# Editing a minibinder against a (2Fe-2S)-binding protein

The target is a (2Fe-2S)-binding protein from unclassified Synechococcales.

Target sequence: MPTIKFVNEDKQVVAADGANLRFKALENGVDIYKLMGKLTNCGGYGQCATCLVEVTEGLENLSPKTAFEERKLKRKPENYRLACQALVNGPVSIKTKPGG

Starting binder sequence: ESIKEYEEEHDDMIYNLEDIAEQTGNPLAKKVVKKLKKMFKKAKKAKSKKKKMKKLKKLMFKMAKAHKVFMKDLHGNHEEELAAVLKDLQ

Backbone model:
Amino acid sequence: MPTIKFVNEDKQVVAADGANLRFKALENGVDIYKLMGKLTNCGGYGQCATCLVEVTEGLENLSPKTAFEERKLKRKPENYRLACQALVNGPVSIKTKPGG
Amino acid sequence: ESIKEYEEEHDDMIYNLEDIAEQTGNPLAKKVVKKLKKMFKKAKKAKSKKKKMKKLKKLMFKMAKAHKVFMKDLHGNHEEELAAVLKDLQ
């Protein structure tokens, strides 16, 4: 079973294959939203581009970027994903609220 | 939260709103984006850190309100609500 490591929160979560990264984060009390995301968050069903995370390990173990992600993250590094669009298929390490 | 982080959030939201406006082709949405960009540039020029943070936070709420209307417009025409957003920014 894949594990999701939330680096900033020092928390490790076991997920079923194909688990939605956003749902697993929120289900386990991991706060993924900065202020703008908290103000515009629509329940995470792909209506906003505010659930941004950085994948520090295991990028290849996430589902491919969606067309929505390719459009919204064009200016971001390749290892940035939208948590609501990412399905977990193997071990991965995630940094929430990336910046800089 | 730092000023740099707030500025990044505003920049990312402007990028998002521009993308939505392009998808809809709605001239009112494009006007709202233009006004928000002008307000962001003005807020970044604030002389003190305290005034800059206050302006950025206030603008963040305005951008969030605009985003909700833009999302509705993406799924159907909401010209009256867009006009109201634009009026509120002026």

All structures and binding changes described here are computed predictions, not laboratory measurements.

## Design 1: D12->W and D19->E

D12->W and D19->E, both in binder helix 1, make the modelled interaction much weaker. In the starting design, D12 forms salt bridges with target R75 and K76, and D19 with target R71 and K72. The edited binder cannot be placed reliably. Tryptophan removes a charge and adds bulk, while glutamate holds its charge farther out, so either could upset the fit to this basic patch.

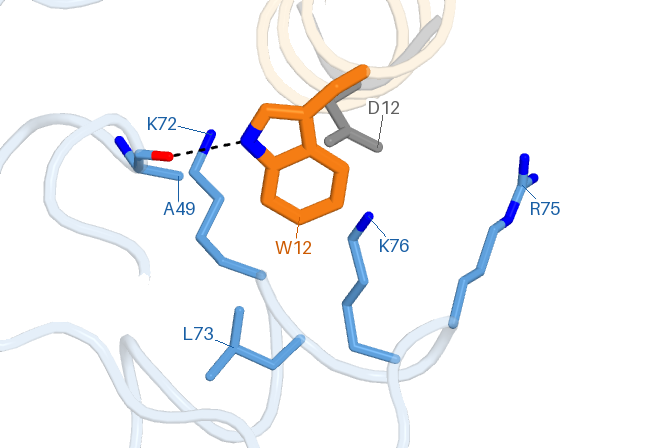
D12->W near target A49, K72, L73, R75 and K76, with the old side chain gray, the new one orange and target residues blue. Dashes in these pictures mark polar contacts in a single prediction; the discussion ignores those that don't recur across predictions.

## Design 2: F61->L and E79->D

With F61->L and E79->D, predicted binding is essentially unchanged, so the starting design stays. In helix 3, leucine meets target L39 as phenylalanine does, suggesting that an aromatic ring is unnecessary. Position 79, in helix 4, makes no lasting contact either way. Binder D11 loses its backbone hydrogen bond to target R75.

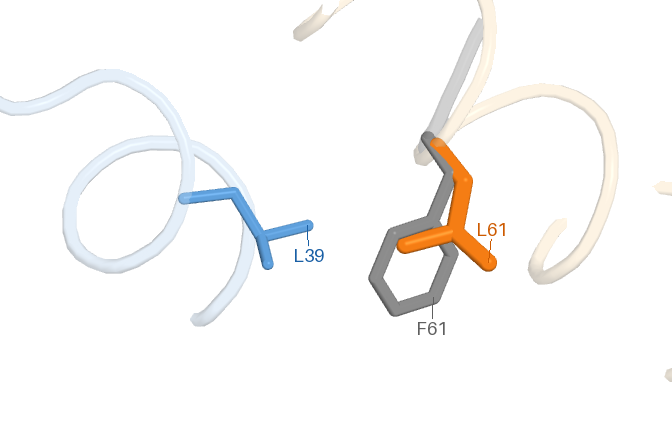
F61->L beside target L39.

## Design 3: E9->Q

E9->Q in helix 1 gives a better predicted binder, which becomes the best design so far. Both side chains lie against target K34 and M36 and hydrogen-bond to the backbone of L35 and M36. A neutral amide may be easier to bury there, and it can donate hydrogen bonds as well as accept them. Meanwhile, binder A64 gains contact with target T40, and binder E5 loses its salt bridge to target K34.

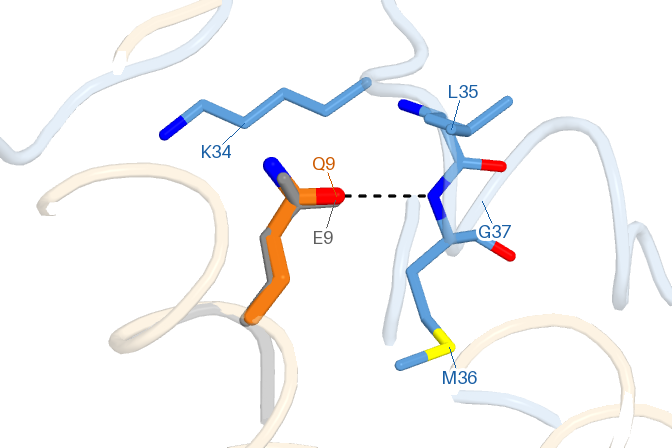
E9->Q beside target K34, L35, M36 and G37.

## Design 4: E8->N and M63->W

Combining E8->N in helix 1 with M63->W in helix 3 brings a large predicted loss. Beforehand, E8 pairs with target K34 and K76 and hydrogen-bonds to the backbone of G100, while M63 rests against target M36. Afterward, the binder's position is uncertain. The missing charge, crowding by tryptophan or both could be responsible.

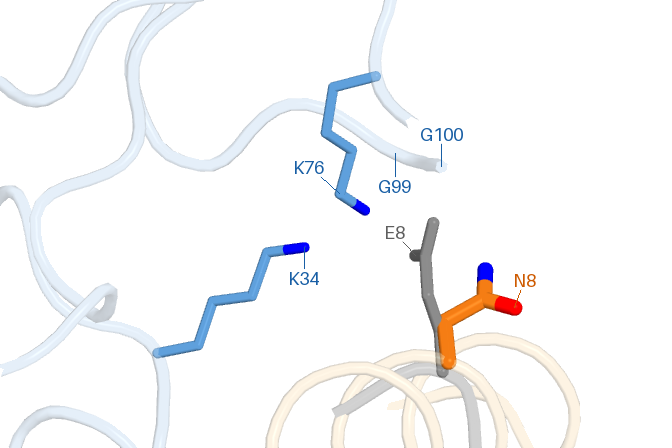
E8->N among target K34, K76, G99 and G100.

## Design 5: E1->A

The modelled interaction gets weaker with E1->A, at the binder's N-terminus. Glutamate touches target K34, whereas alanine has no lasting partner, and binder A64 also parts from target T40. An acid near that lysine may help even without a salt bridge.

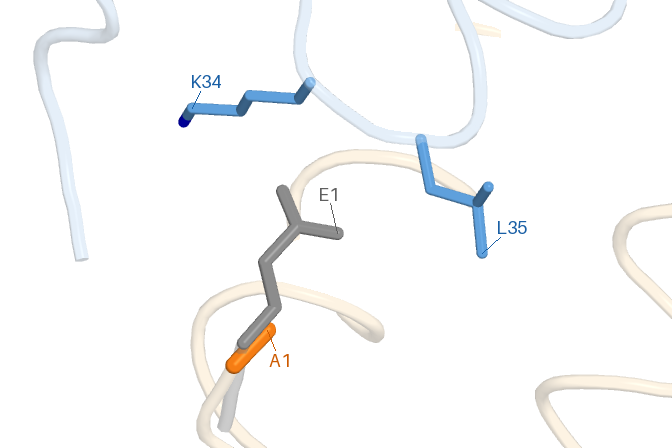
E1->A near target K34 and L35.

## Design 6: Q23->D and M71->F

Q23->D in helix 1 and M71->F in helix 3 yield a poorer predicted binder. Position 23 gives up a faint contact with target R71. Phenylalanine keeps methionine's contact with target Q47 and reaches C42 and Y45 too. Other contacts form, although binder A64 leaves target T40. Touching more of the target does not guarantee a predicted gain.

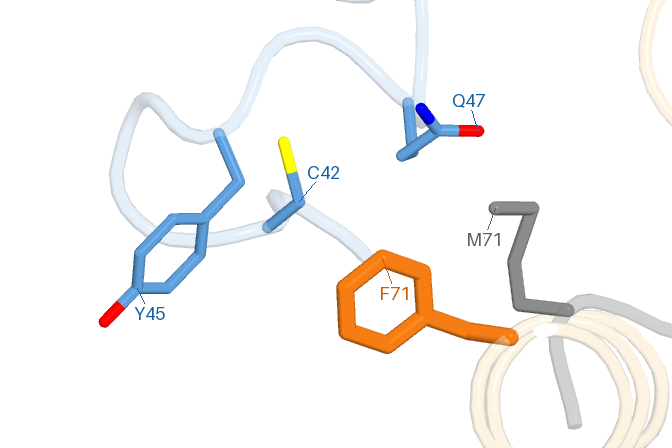
M71->F beside target C42, Y45 and Q47.

## Design 7: Q9->D

Q9->D causes a large predicted loss. Aspartate makes a salt bridge with target K34 but gives up glutamine's packing and its hydrogen bonds to the backbone of target L35 and M36. Binder E8, M63 and A64 lose contacts too. Since glutamate also makes those hydrogen bonds, aspartate's shorter reach is a likelier explanation than charge alone.

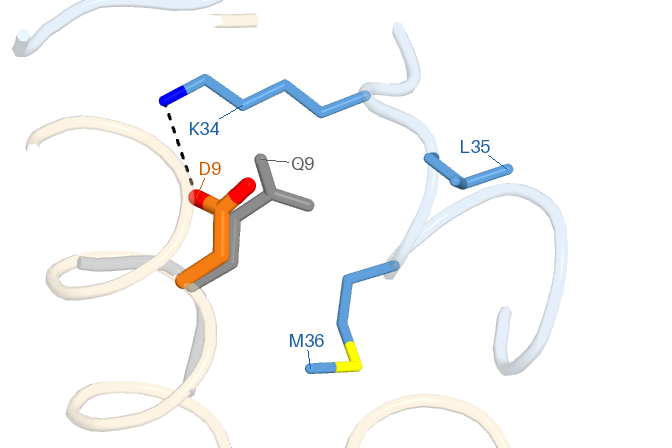
Q9->D beside target K34, L35 and M36.

## Design 8: K68->Y

With K68->Y in helix 3, the modelled interaction gets weaker. Lysine only grazes target L39, and tyrosine finds no consistent partner. Binder H75 gains a hydrogen bond to target Q47 while binder A64 loses target T40, which may reflect an unfavorable shift in how the helix sits.

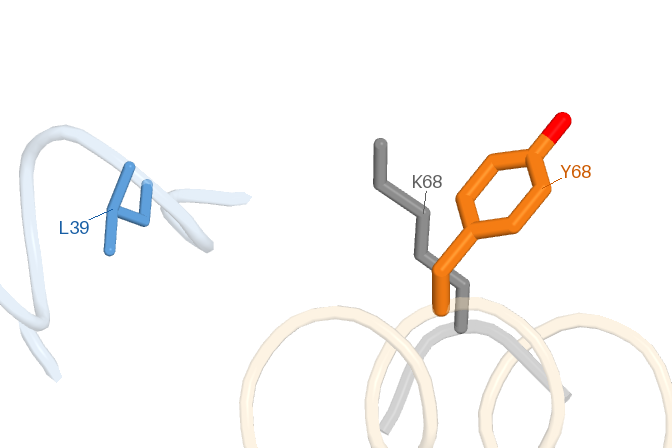
K68->Y near target L39.

## Design 9: Y15->Q and Q23->L

The helix 1 edits Y15->Q and Q23->L produce a much poorer predicted binder, with no dependable bound arrangement. Before the edits, Y15 lies against target K72 and R75, while Q23 only brushes target R71. Losing the ring is a plausible cause, but this pair cannot separate the two effects.

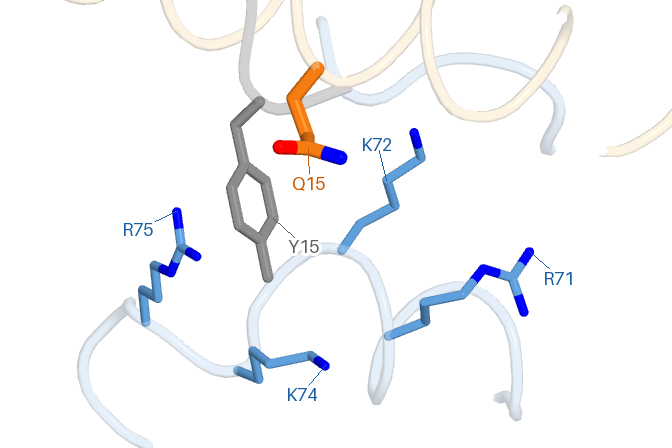
Y15->Q among target R71, K72, K74 and R75.

## Design 10: E8->A and A64->R

A large predicted loss follows E8->A and A64->R, and the binder's placement becomes unreliable. Alanine cannot make E8's salt bridges to target K34 and K76. In helix 3, arginine puts a long, charged chain where A64 fits against target L39 and T40. Either change could be costly.

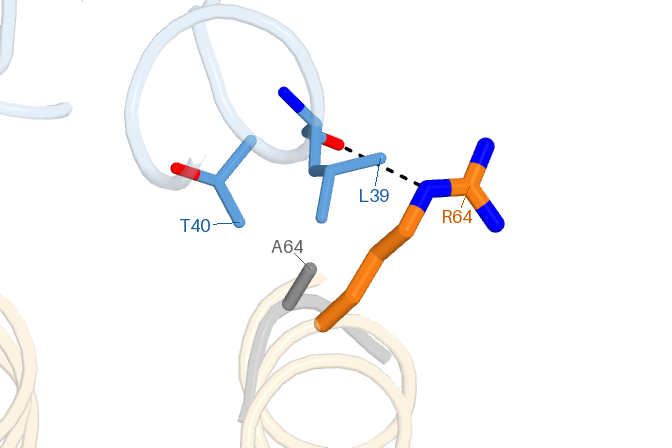
A64->R beside target L39 and T40.

## Design 11: Y6->W and F61->L

The modelled interaction gets stronger with Y6->W and F61->L, and both join Q9 in the best design so far. The partners stay the same: target L35 for position 6 in helix 1, and target L39 for position 61. Tryptophan's broader ring may cover L35 better. Design 2 hints that F61->L is neutral, but neither edit is tested alone.

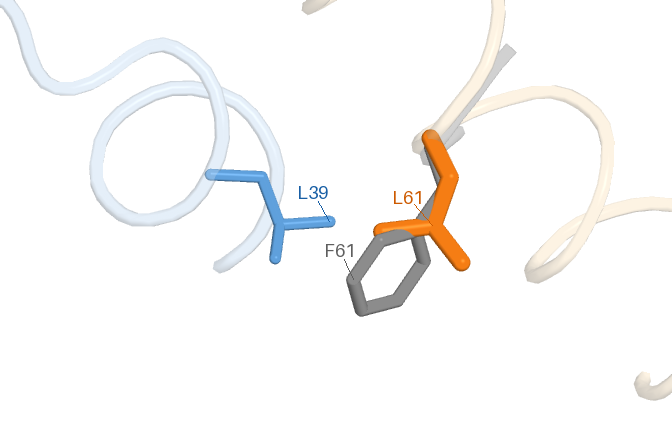
F61->L against target L39.

## Design 12: Q23->Y and M60->G

Q23->Y with M60->G makes a much poorer predicted binder, whose docking is uncertain. Q23 only skims target Q47, R71 and K72, but M60 in helix 3 nestles among target L35, M36 and L39. Glycine removes that hydrophobic side chain and tends to destabilize helices, a likely cost, although tyrosine may contribute.

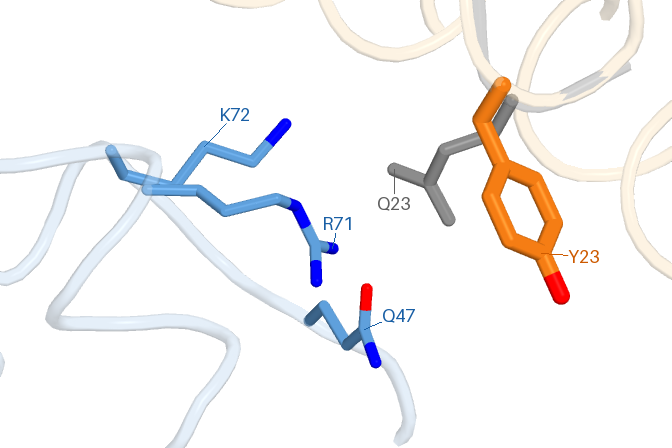
Q23->Y near target Q47, R71 and K72, with the variant laid onto the earlier design's pose.

## Design 13: E5->D and A29->S

E5->D and A29->S bring a predicted gain, and both are carried into the best design so far. Just before the edit, E5 in helix 1 has no stable partner. D5 forms a salt bridge with target K34 and also touches G100, so the shorter acid may position its charge better. Position 29 in helix 2 stays out of the interface, though an indirect effect remains possible.

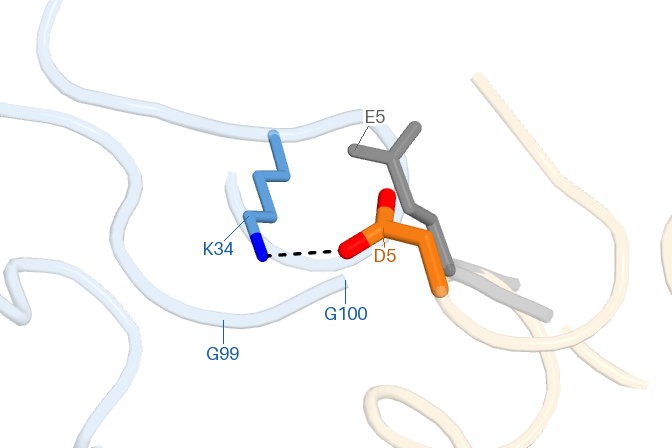
E5->D beside target K34, G99 and G100.

## Design 14: D5->T and L61->I

After D5->T and L61->I, the modelled interaction is much weaker. Threonine still touches target G100 but loses the salt bridge to K34, which binder E8 picks up. Isoleucine, branching closer to the backbone than leucine, loses target L39. Binder K4, N16 and A64 also shed contacts. Both charge and shape may matter here.

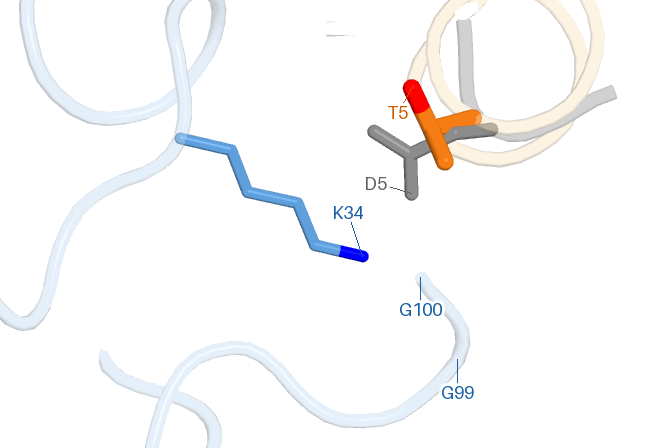
D5->T beside target K34, G99 and G100.

## Design 15: Y15->Q

On its own, Y15->Q gives a predicted loss. Tyrosine lies against target K72 and R75, whereas glutamine makes only glancing contacts with that basic patch, and binder D12 loses its salt bridge to target R75. The ring probably offers these long side chains a flat surface and may steady R75 for pairing.

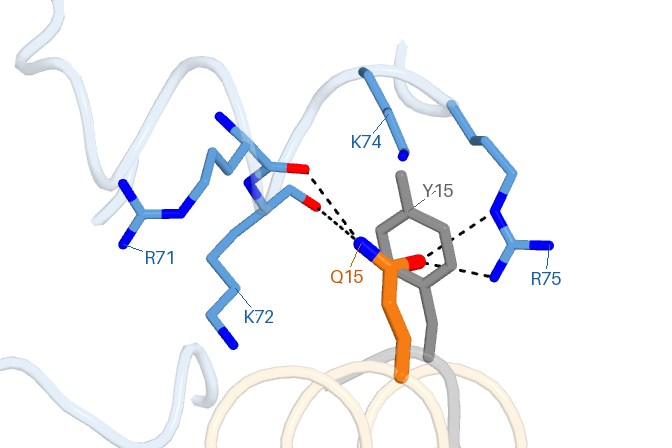
Y15->Q near target R71, K72, K74 and R75.

## Design 16: Y15->Q and A64->V

Y15->Q together with A64->V is a much poorer predicted binder than the best design so far, and it has no trustworthy placement. Because Y15->Q alone costs less, valine appears to add harm. Its branched side chain may be too large for the space alanine occupies against target L39 and T40.

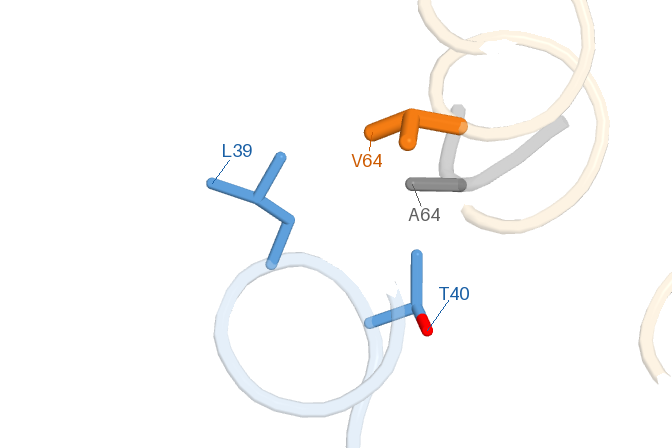
A64->V beside target L39 and T40.

## Design 17: D11->G and D12->L

D11->G and D12->L weaken the modelled interaction greatly, leaving the bound arrangement unresolved. In the best design so far, both helix 1 aspartates pair with target R75, and D12 also with K76. Neither replacement can form a salt bridge, and glycine may loosen the helix, but each edit's share is unknown.

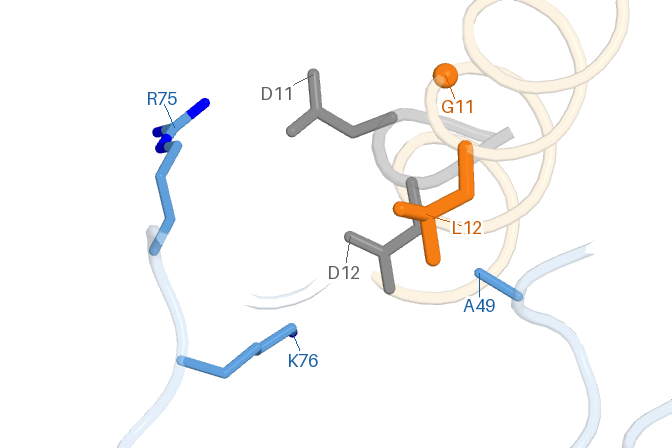
D12->L and D11->G near target A49, R75 and K76.

## Design 18: K4->F and A64->D

The predicted loss from K4->F and A64->D is large. In helix 1, K4 hydrogen-bonds to the backbone of target G100, while phenylalanine makes no lasting contact. D64 still meets target L39 and T40, but probably pays for burying a charge there. Binder N16 and L61 lose contacts, and new ones elsewhere do not compensate.

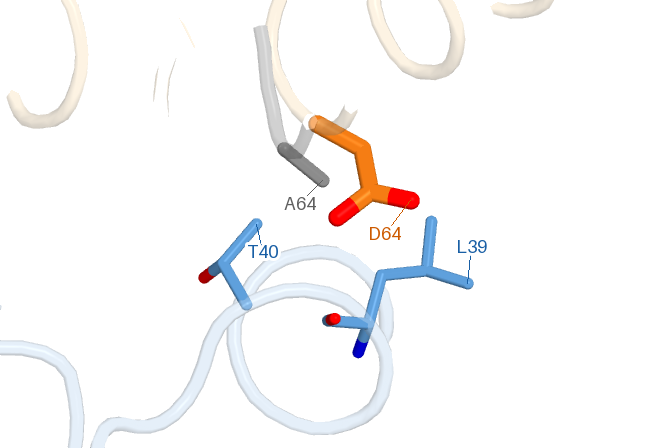
A64->D beside target L39 and T40.

## Design 19: Y15->F

Y15->F leaves predicted binding about level and is not kept. Phenylalanine preserves the contacts with target K72 and R75 and adds K74. Set beside Y15->Q, this suggests that the ring matters and the hydroxyl is dispensable.

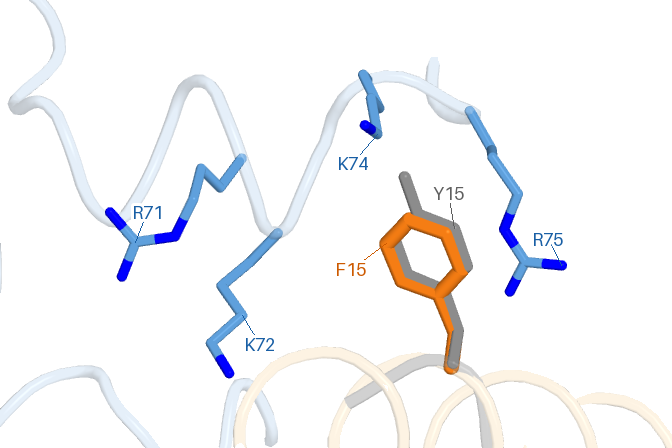
Y15->F among target R71, K72, K74 and R75.

## The final design: E5->D, Y6->W, E9->Q, A29->S and F61->L

Design 13 is the best overall. It is a much better predicted binder than the start, and its interface is modelled with confidence.

Final sequence: ESIKDWEEQHDDMIYNLEDIAEQTGNPLSKKVVKKLKKMFKKAKKAKSKKKKMKKLKKLMLKMAKAHKVFMKDLHGNHEEELAAVLKDLQ

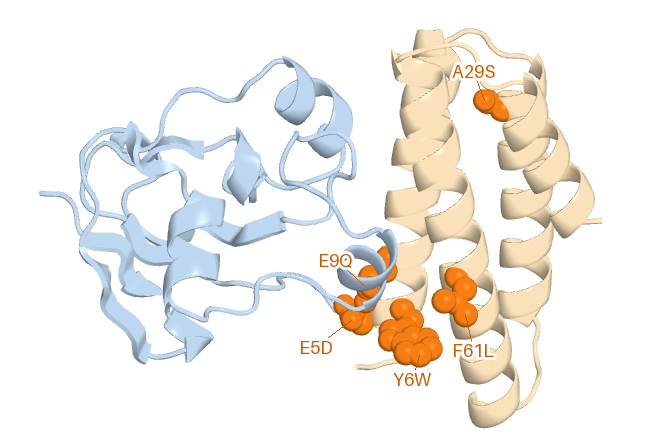
The final complex, with the target pale blue, the binder pale orange and side chains that differ from the start as orange spheres.

## What this target wants from a binder

Along helix 1, the predictions favor acids facing the target's basic residues: D5 for K34, E8 for K76, D11 and D12 around R75, and D19 for R71 and K72. They also favor an aromatic ring at binder position 15 and glutamine at 9, which is neutral and long enough to reach the backbone of target M36. Binder K4 and N16 add hydrogen bonds to the target's backbone.

The target's hydrophobic L35, M36 and L39 are covered by binder W6 and M13 and by helix 3 residues M60, L61, M63 and A64. Position 61 accepts leucine or phenylalanine. Position 64 seems best kept small and uncharged, although every replacement there comes with a second edit.

The predictions argue against shortening Q9, removing the ring at 15 or swapping E1 for alanine. Less directly, paired edits warn against removing the helix 1 acids that form salt bridges, stripping away the M60 side chain, or adding bulk at 63, 64 or 71.